Q: The target is a DUF7344 domain-containing protein from Natrialbaceae: MKYGVSMKPQTENPNDGETPSVASTDLFVAFSAERRQHALAYLAQKPAAIPLGDLAEYLTLVEGDPSYDRYERVLTDLYHNHVPKLVDAGIVTYERETELVALSVTRRVLSPYLQLAELETVSSASND

The starting binder is an antibody Fv: VH: QITLKESGPTLVKPTQTLTLTCTFSGFSPSTNIPMDSWIRQPPGKALEWLASIYSSDYKLYNPSLKSRLTVTKDTSKNQVVLTMTNMDPVDTATYYCARAETFALQYWGQGTLVTVSS VL: DIQMTQSPSSLSTSVGDRVTITCRASQDILDNLAWYQQKPGKAPKLLIYDAISLQSGVASRFSGSGSGTDFTFTISSLQPEDVATYFCQQLRSSPYTFGQGTKLEIK

Predicted complex (target, then binder):
């Protein structure tokens, strides 16, 4: 299966930058599954692209009752279901040859949605 | 609390192979999957990233040094090992291991100075 | 490769002064930028991650700002113990390059 950087039409954004923006509807779709919520919360914590296998290992641990069979099912579900949806939404990139997944948006783009999902606390830097 | 310590020879001759071991002790309560890295710093110069290894055994190498570097891990010993072939006097540096669990390289070893001379 | 250009390369100023160090990436790195402090003979210490977030246990006089390609590190009021070399590092894509460093001294 072939995945590219965002295949959806870009939503026009009045900002001055040339960076593609992610529509709020794409963010809602991205956050509509619990496993995608936890995947995005984890990716928001990582300094760099990570192997899809590391993401699957993390999700297997936090979902409970870890086993190799659970890991394989989580990895398969990520690869065939969740990663394609997140790539289509323009929120992650996935490189098939290296199997690396990374955010293609800043953590600040995800933060409001992670807070609504109760996966991130309010930043103390903004509390005055 | 995680502690990292580099070990290995402090003096090598040109053309020899350097092997450095990073030993992790203590534990983090985090469920995050770590990325471990080797970084070097020639005296008075900038830090240079050499290699990283992930829990899944995925490895990344600095392209300028890729043919000379191998990083491996031994989970049973809590160790990450760097091998660097064909050492040269310009490779004289302090070598660090470091761990990222979340956002950046949070934990660093104290470093080990490796001098390459005949 | 993403080059990190840090400026100035050295800085000498007085206790209590505001210190500003900049780091520029050769391409967009989002917010994947860290700042480290390194004292002579010691390993680097993480101060700032995600460009703006203060690492636990780090004094509040340290701060970071910026995103994309232009980043700033600030010490609001220089203290004697802040004499060190400061490095930025991009963590967007390998090789995970560092800036060349800024040596900070007190007059």

How does it sit?

A: The structures and binding effects described here are computed, not measured. Numbering is sequential along each chain; binder residues carry HC (heavy chain) or LC (light chain), and the rest are the target's.

HC Ile33 rests against helical Asp54, Glu57 and Tyr58, while HC Tyr54 and HC Tyr58 meet loop residue Pro51. CDR-H3 hydrogen-bonds to Gln45 and Lys46. The light chain covers Pro47, Ala48 and Leu103 through Arg108, with a salt bridge from LC Asp50 to Arg107.

Q: What does HC Tyr54Asp + HC Phe103Leu do?

A: It is predicted to be strongly deleterious. In the parent, HC Tyr54 lies against Ile50, Pro51 and Asp54, and HC Phe103 against Gln45 and Arg107. The mutant cannot be placed reliably. A carboxylate beside Asp54 may be repelled, but this pair alone cannot assign blame.

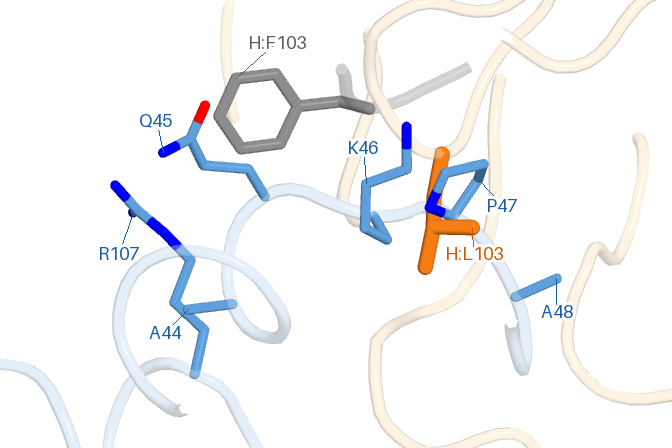
HC Phe103Leu, overlaid on the parent's pose near Gln45 and Arg107, with the old side chain gray, the new one orange and target residues blue. In every panel, a dashed line is a polar contact in that particular model; the text goes by what most predictions agree on, which may be fewer bonds.

Q: And HC Phe103Leu alone?

A: Predicted binding is unchanged, so the parent stays. Leucine preserves the backbone hydrogen bond with Gln45, still touches Gln45 and Arg107, and adds Lys46. This points to HC Tyr54Asp as the likely problem in the pair.

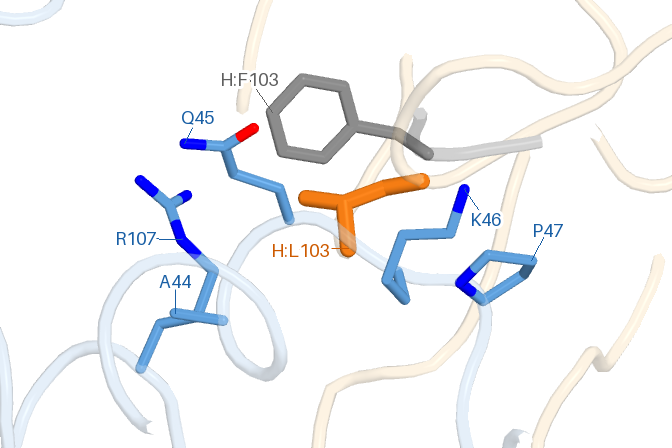
HC Phe103Leu beside Gln45, Lys46 and Arg107.

Q: What about LC Asn32Leu?

A: The mutant is predicted to bind more weakly and is dropped. This CDR-L1 asparagine only grazes Pro47, and leucine grazes Pro47 and Arg107. Meanwhile LC Arg92 loses its hydrogen bond to the Leu103 backbone, so leucine may disturb a polar region without adding useful packing.

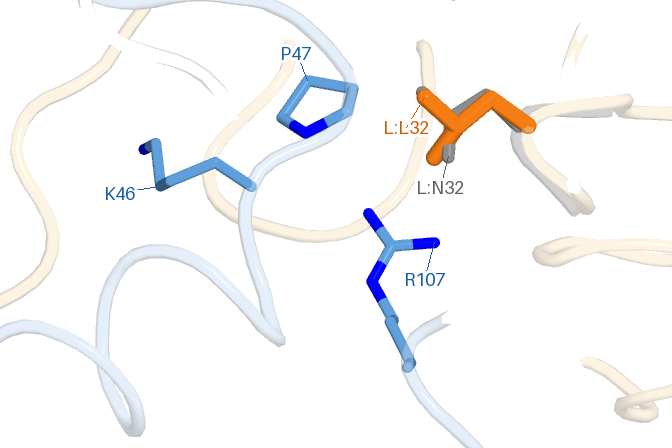
LC Asn32Leu with Lys46, Pro47 and Arg107.

Q: How does HC Ala104Ile fare?

A: It is predicted to be neutral and is not kept. The CDR-H3 alanine brushes Pro47, whereas isoleucine makes no lasting contact despite its extra bulk.

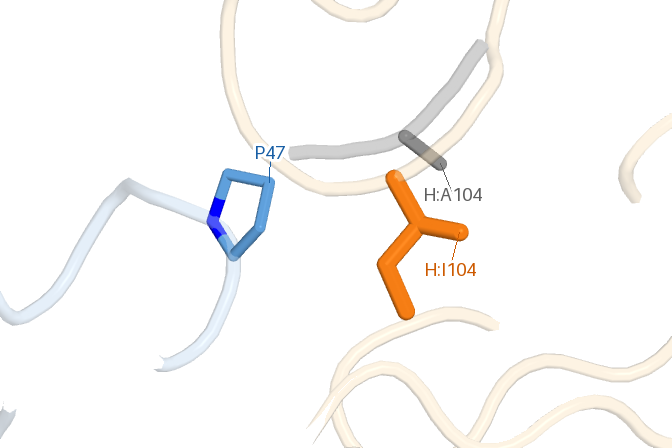
HC Ala104Ile near Pro47.

Q: And HC Ser56Asn?

A: Predicted binding stays about the same, and serine remains. In CDR-H2, it hydrogen-bonds to Asp54 through both backbone and side chain. Asparagine loses both bonds, and the contacts do not explain why that costs so little.

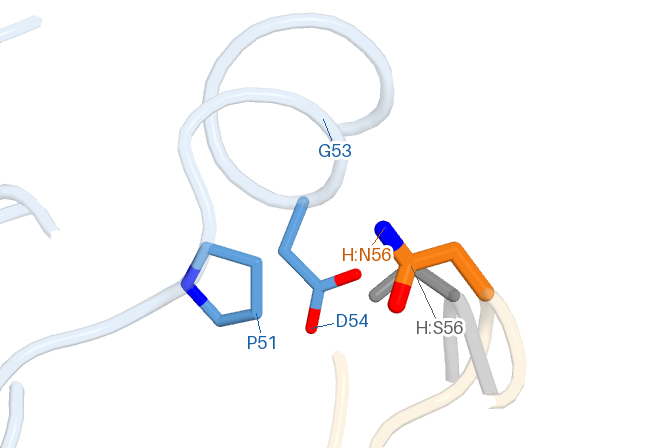
HC Ser56Asn with Pro51, Gly53 and Asp54.

Q: What happens with HC Tyr54Phe?

A: It is predicted to stabilize the complex, and this mutant becomes the parent. Removing the hydroxyl removes a hydrogen bond to the Ala49 backbone, but the ring still lies against Ile50, Pro51 and Asp54. Perhaps that bond does not repay the cost of taking the hydroxyl out of water.

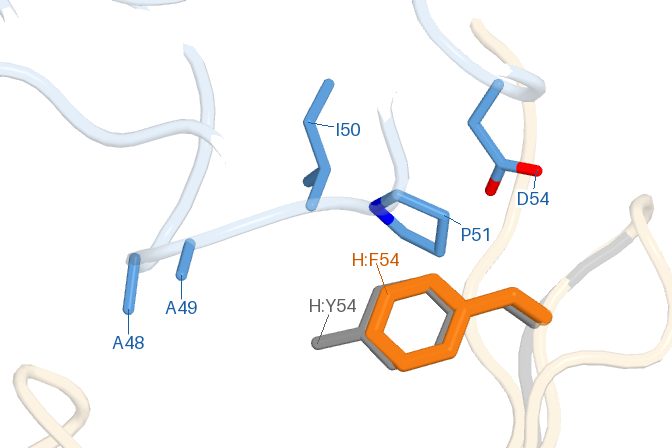
HC Tyr54Phe among Ala49, Ile50, Pro51 and Asp54.

Q: What about its neighbour, HC Ser55Leu?

A: The mutation is predicted to be neutral and is left behind. A hydrogen bond to Glu57 gives way to packing against the same residue, apparently an even trade.

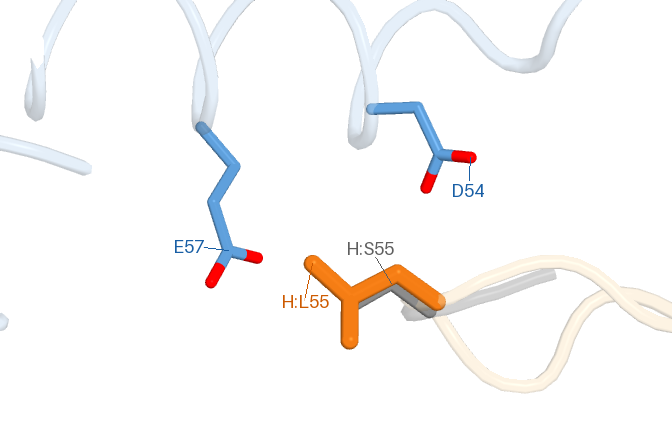
HC Ser55Leu beside Asp54 and Glu57.

Q: What does HC Ile33Phe do?

A: This mutant is predicted to bind more tightly and is the new parent. The CDR-H1 residue keeps its backbone hydrogen bonds to Tyr42 and Lys46 and its contacts with Glu57 and Tyr58, but now touches Leu61 instead of Asp54. Elsewhere, HC Phe103 gains contact with Arg107, HC Phe54 leaves Asp54, and HC Ser55 loses its bond to Glu57. Covering more of the helix's hydrophobic face plausibly outweighs those losses.

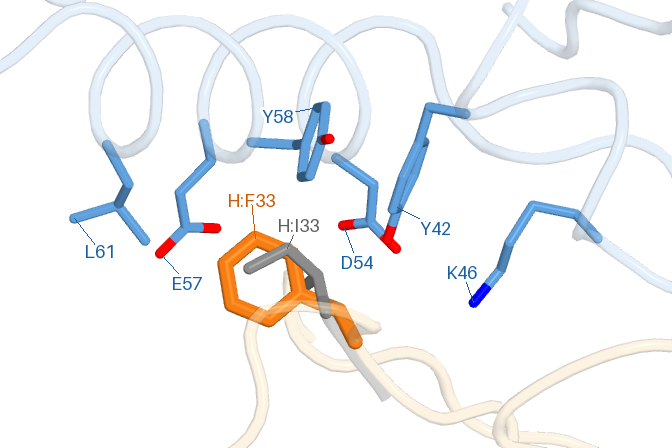
HC Ile33Phe with Tyr42, Glu57, Tyr58 and Leu61.

Q: And LC Asp28Glu?

A: Predicted binding is unchanged, as is the parent. The CDR-L1 aspartate hydrogen-bonds to Thr19, while the longer glutamate finds no steady partner, suggesting that this loop contact matters little.

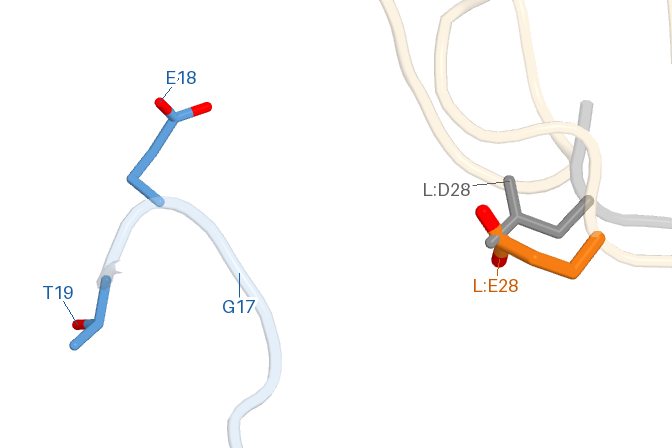
LC Asp28Glu near Gly17, Glu18 and Thr19.

Q: How about HC Leu60Ile?

A: It is predicted to be neutral, so leucine stays. A glancing CDR-H2 contact with Leu100 disappears, as do those of HC Phe103 with Arg107 and LC Asp28 with Thr19. None seems essential.

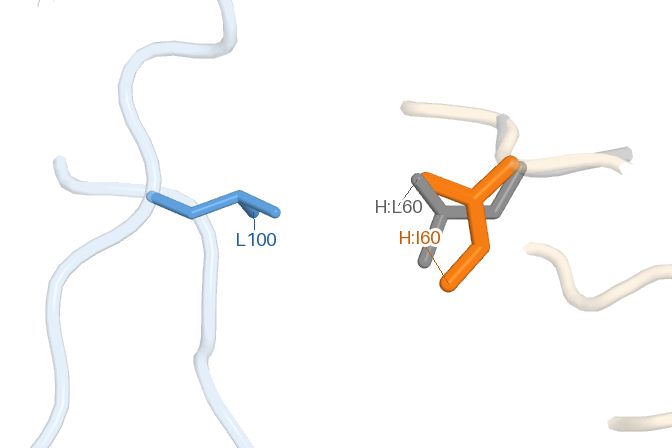
HC Leu60Ile near Leu100.

Q: What comes of HC Phe54Val?

A: Predicted binding is reduced, and phenylalanine is retained. Its ring presses against Ile50 and Pro51, whereas valine scarcely reaches Pro51 and Asp54. HC Asn32 also loses its hydrogen bond to Gln45, and HC Phe33 loses its Tyr42 bond and Leu61 contact. The ring may therefore help seat CDR-H1 too.

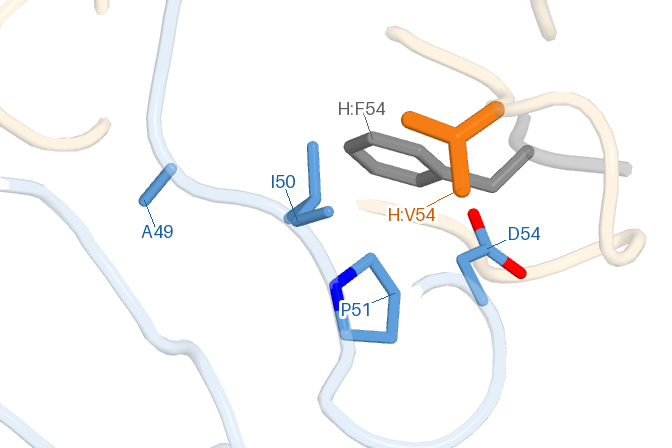
HC Phe54Val with Ile50, Pro51 and Asp54.

Q: And HC Phe103Asp?

A: It is predicted to be beneficial and is carried forward. Phenylalanine's backbone bond with Gln45 and packing against Gln45 and Arg107 give way to faint contacts with Gln45 and Pro47. LC Asp31 gains packing against Arg107, while LC Asp28 loses its Thr19 bond. The contacts do not readily explain the gain, though a small polar residue may suit the surroundings of Lys46 and Arg107 better than phenylalanine or leucine.

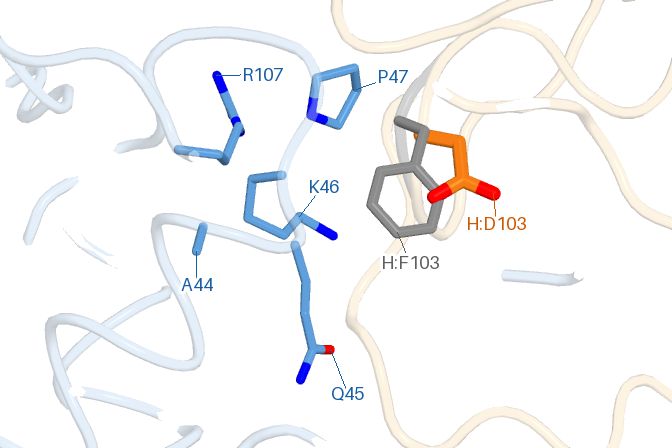
HC Phe103Asp among Gln45, Lys46, Pro47 and Arg107.

Q: What about HC Asp103Asn + LC Gln55Ser?

A: Together they are predicted to be neutral, and neither is kept. Where aspartate only skims the target, asparagine rests against Lys46 and Pro47 and hydrogen-bonds to the Ala48 backbone. LC position 55, in CDR-L2, has no steady contact either way. LC Asn32 gains a bond to Arg107, and LC Leu91 leaves Pro47. Negative charge at HC position 103 may be unnecessary, although the second mutation clouds that inference.

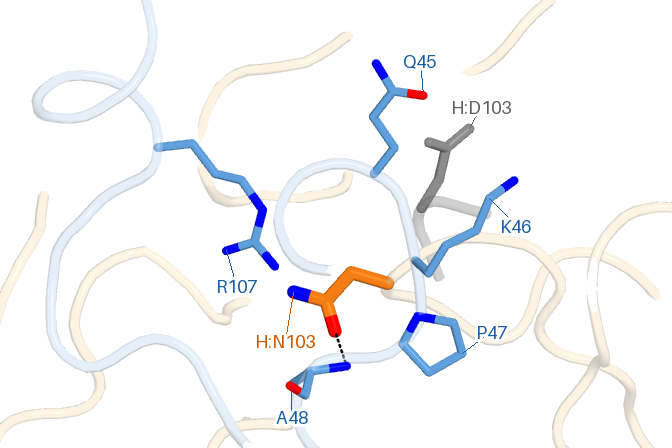
HC Asp103Asn with Lys46, Pro47 and Ala48.

Q: What does HC Thr31Ile + HC Tyr58Ile do?

A: Predicted binding is improved, making this mutant the parent. HC Thr31 has no steady contact, but HC Ile31 reaches Tyr58 and Leu61 on the target helix. HC Ile58 keeps the tyrosine's contact with Pro51 while giving up Thr98 and Leu100, including a hydrogen bond to the Thr98 backbone. HC Phe54 picks up Leu100 and HC Phe33 regains Asp54, whereas HC Asn32 loses Tyr42 and Gln45. Broader hydrophobic coverage of the helix could explain the gain, but neither mutation can be credited alone.

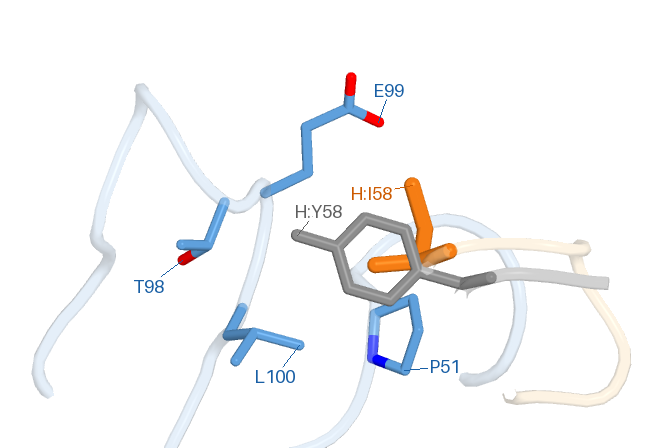
HC Tyr58Ile with Pro51, Thr98 and Leu100.

Q: Which design is best overall?

A: The one carrying HC Thr31Ile + HC Ile33Phe + HC Tyr54Phe + HC Tyr58Ile + HC Phe103Asp. It is predicted to bind far more tightly than the start, with a confidently modelled interface.

Its sequence is: VH: QITLKESGPTLVKPTQTLTLTCTFSGFSPSINFPMDSWIRQPPGKALEWLASIFSSDIKLYNPSLKSRLTVTKDTSKNQVVLTMTNMDPVDTATYYCARAETDALQYWGQGTLVTVSS VL: DIQMTQSPSSLSTSVGDRVTITCRASQDILDNLAWYQQKPGKAPKLLIYDAISLQSGVASRFSGSGSGTDFTFTISSLQPEDVATYFCQQLRSSPYTFGQGTKLEIK

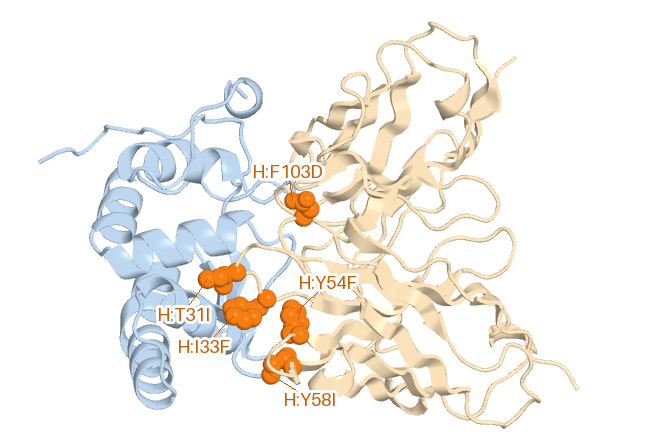
The whole final complex, with the target pale blue, the binder pale orange and side chains that differ from the start as orange spheres.

Q: What does this target want from a binder?

A: The predictions favor hydrophobic cover on two patches. The target's Tyr58 and Leu61 take phenylalanine at HC position 33, and the surface around Pro51 takes phenylalanine at HC position 54. Isoleucines at HC positions 31 and 58 border these patches and are favored as a pair.

At HC position 103, the predictions prefer a small polar residue, aspartate or possibly asparagine. The best model also retains backbone hydrogen bonds from HC Phe33 and HC Glu101 to Lys46, and salt bridges from LC Asp31 and LC Asp50 to Arg107.

The predictions argue against a small or, probably, acidic residue at HC position 54, and against leucine at LC position 32. They give little reason to protect every hydrogen bond, since those to Thr19, Ala49, Asp54 and Glu57 can each be lost without reducing predicted binding.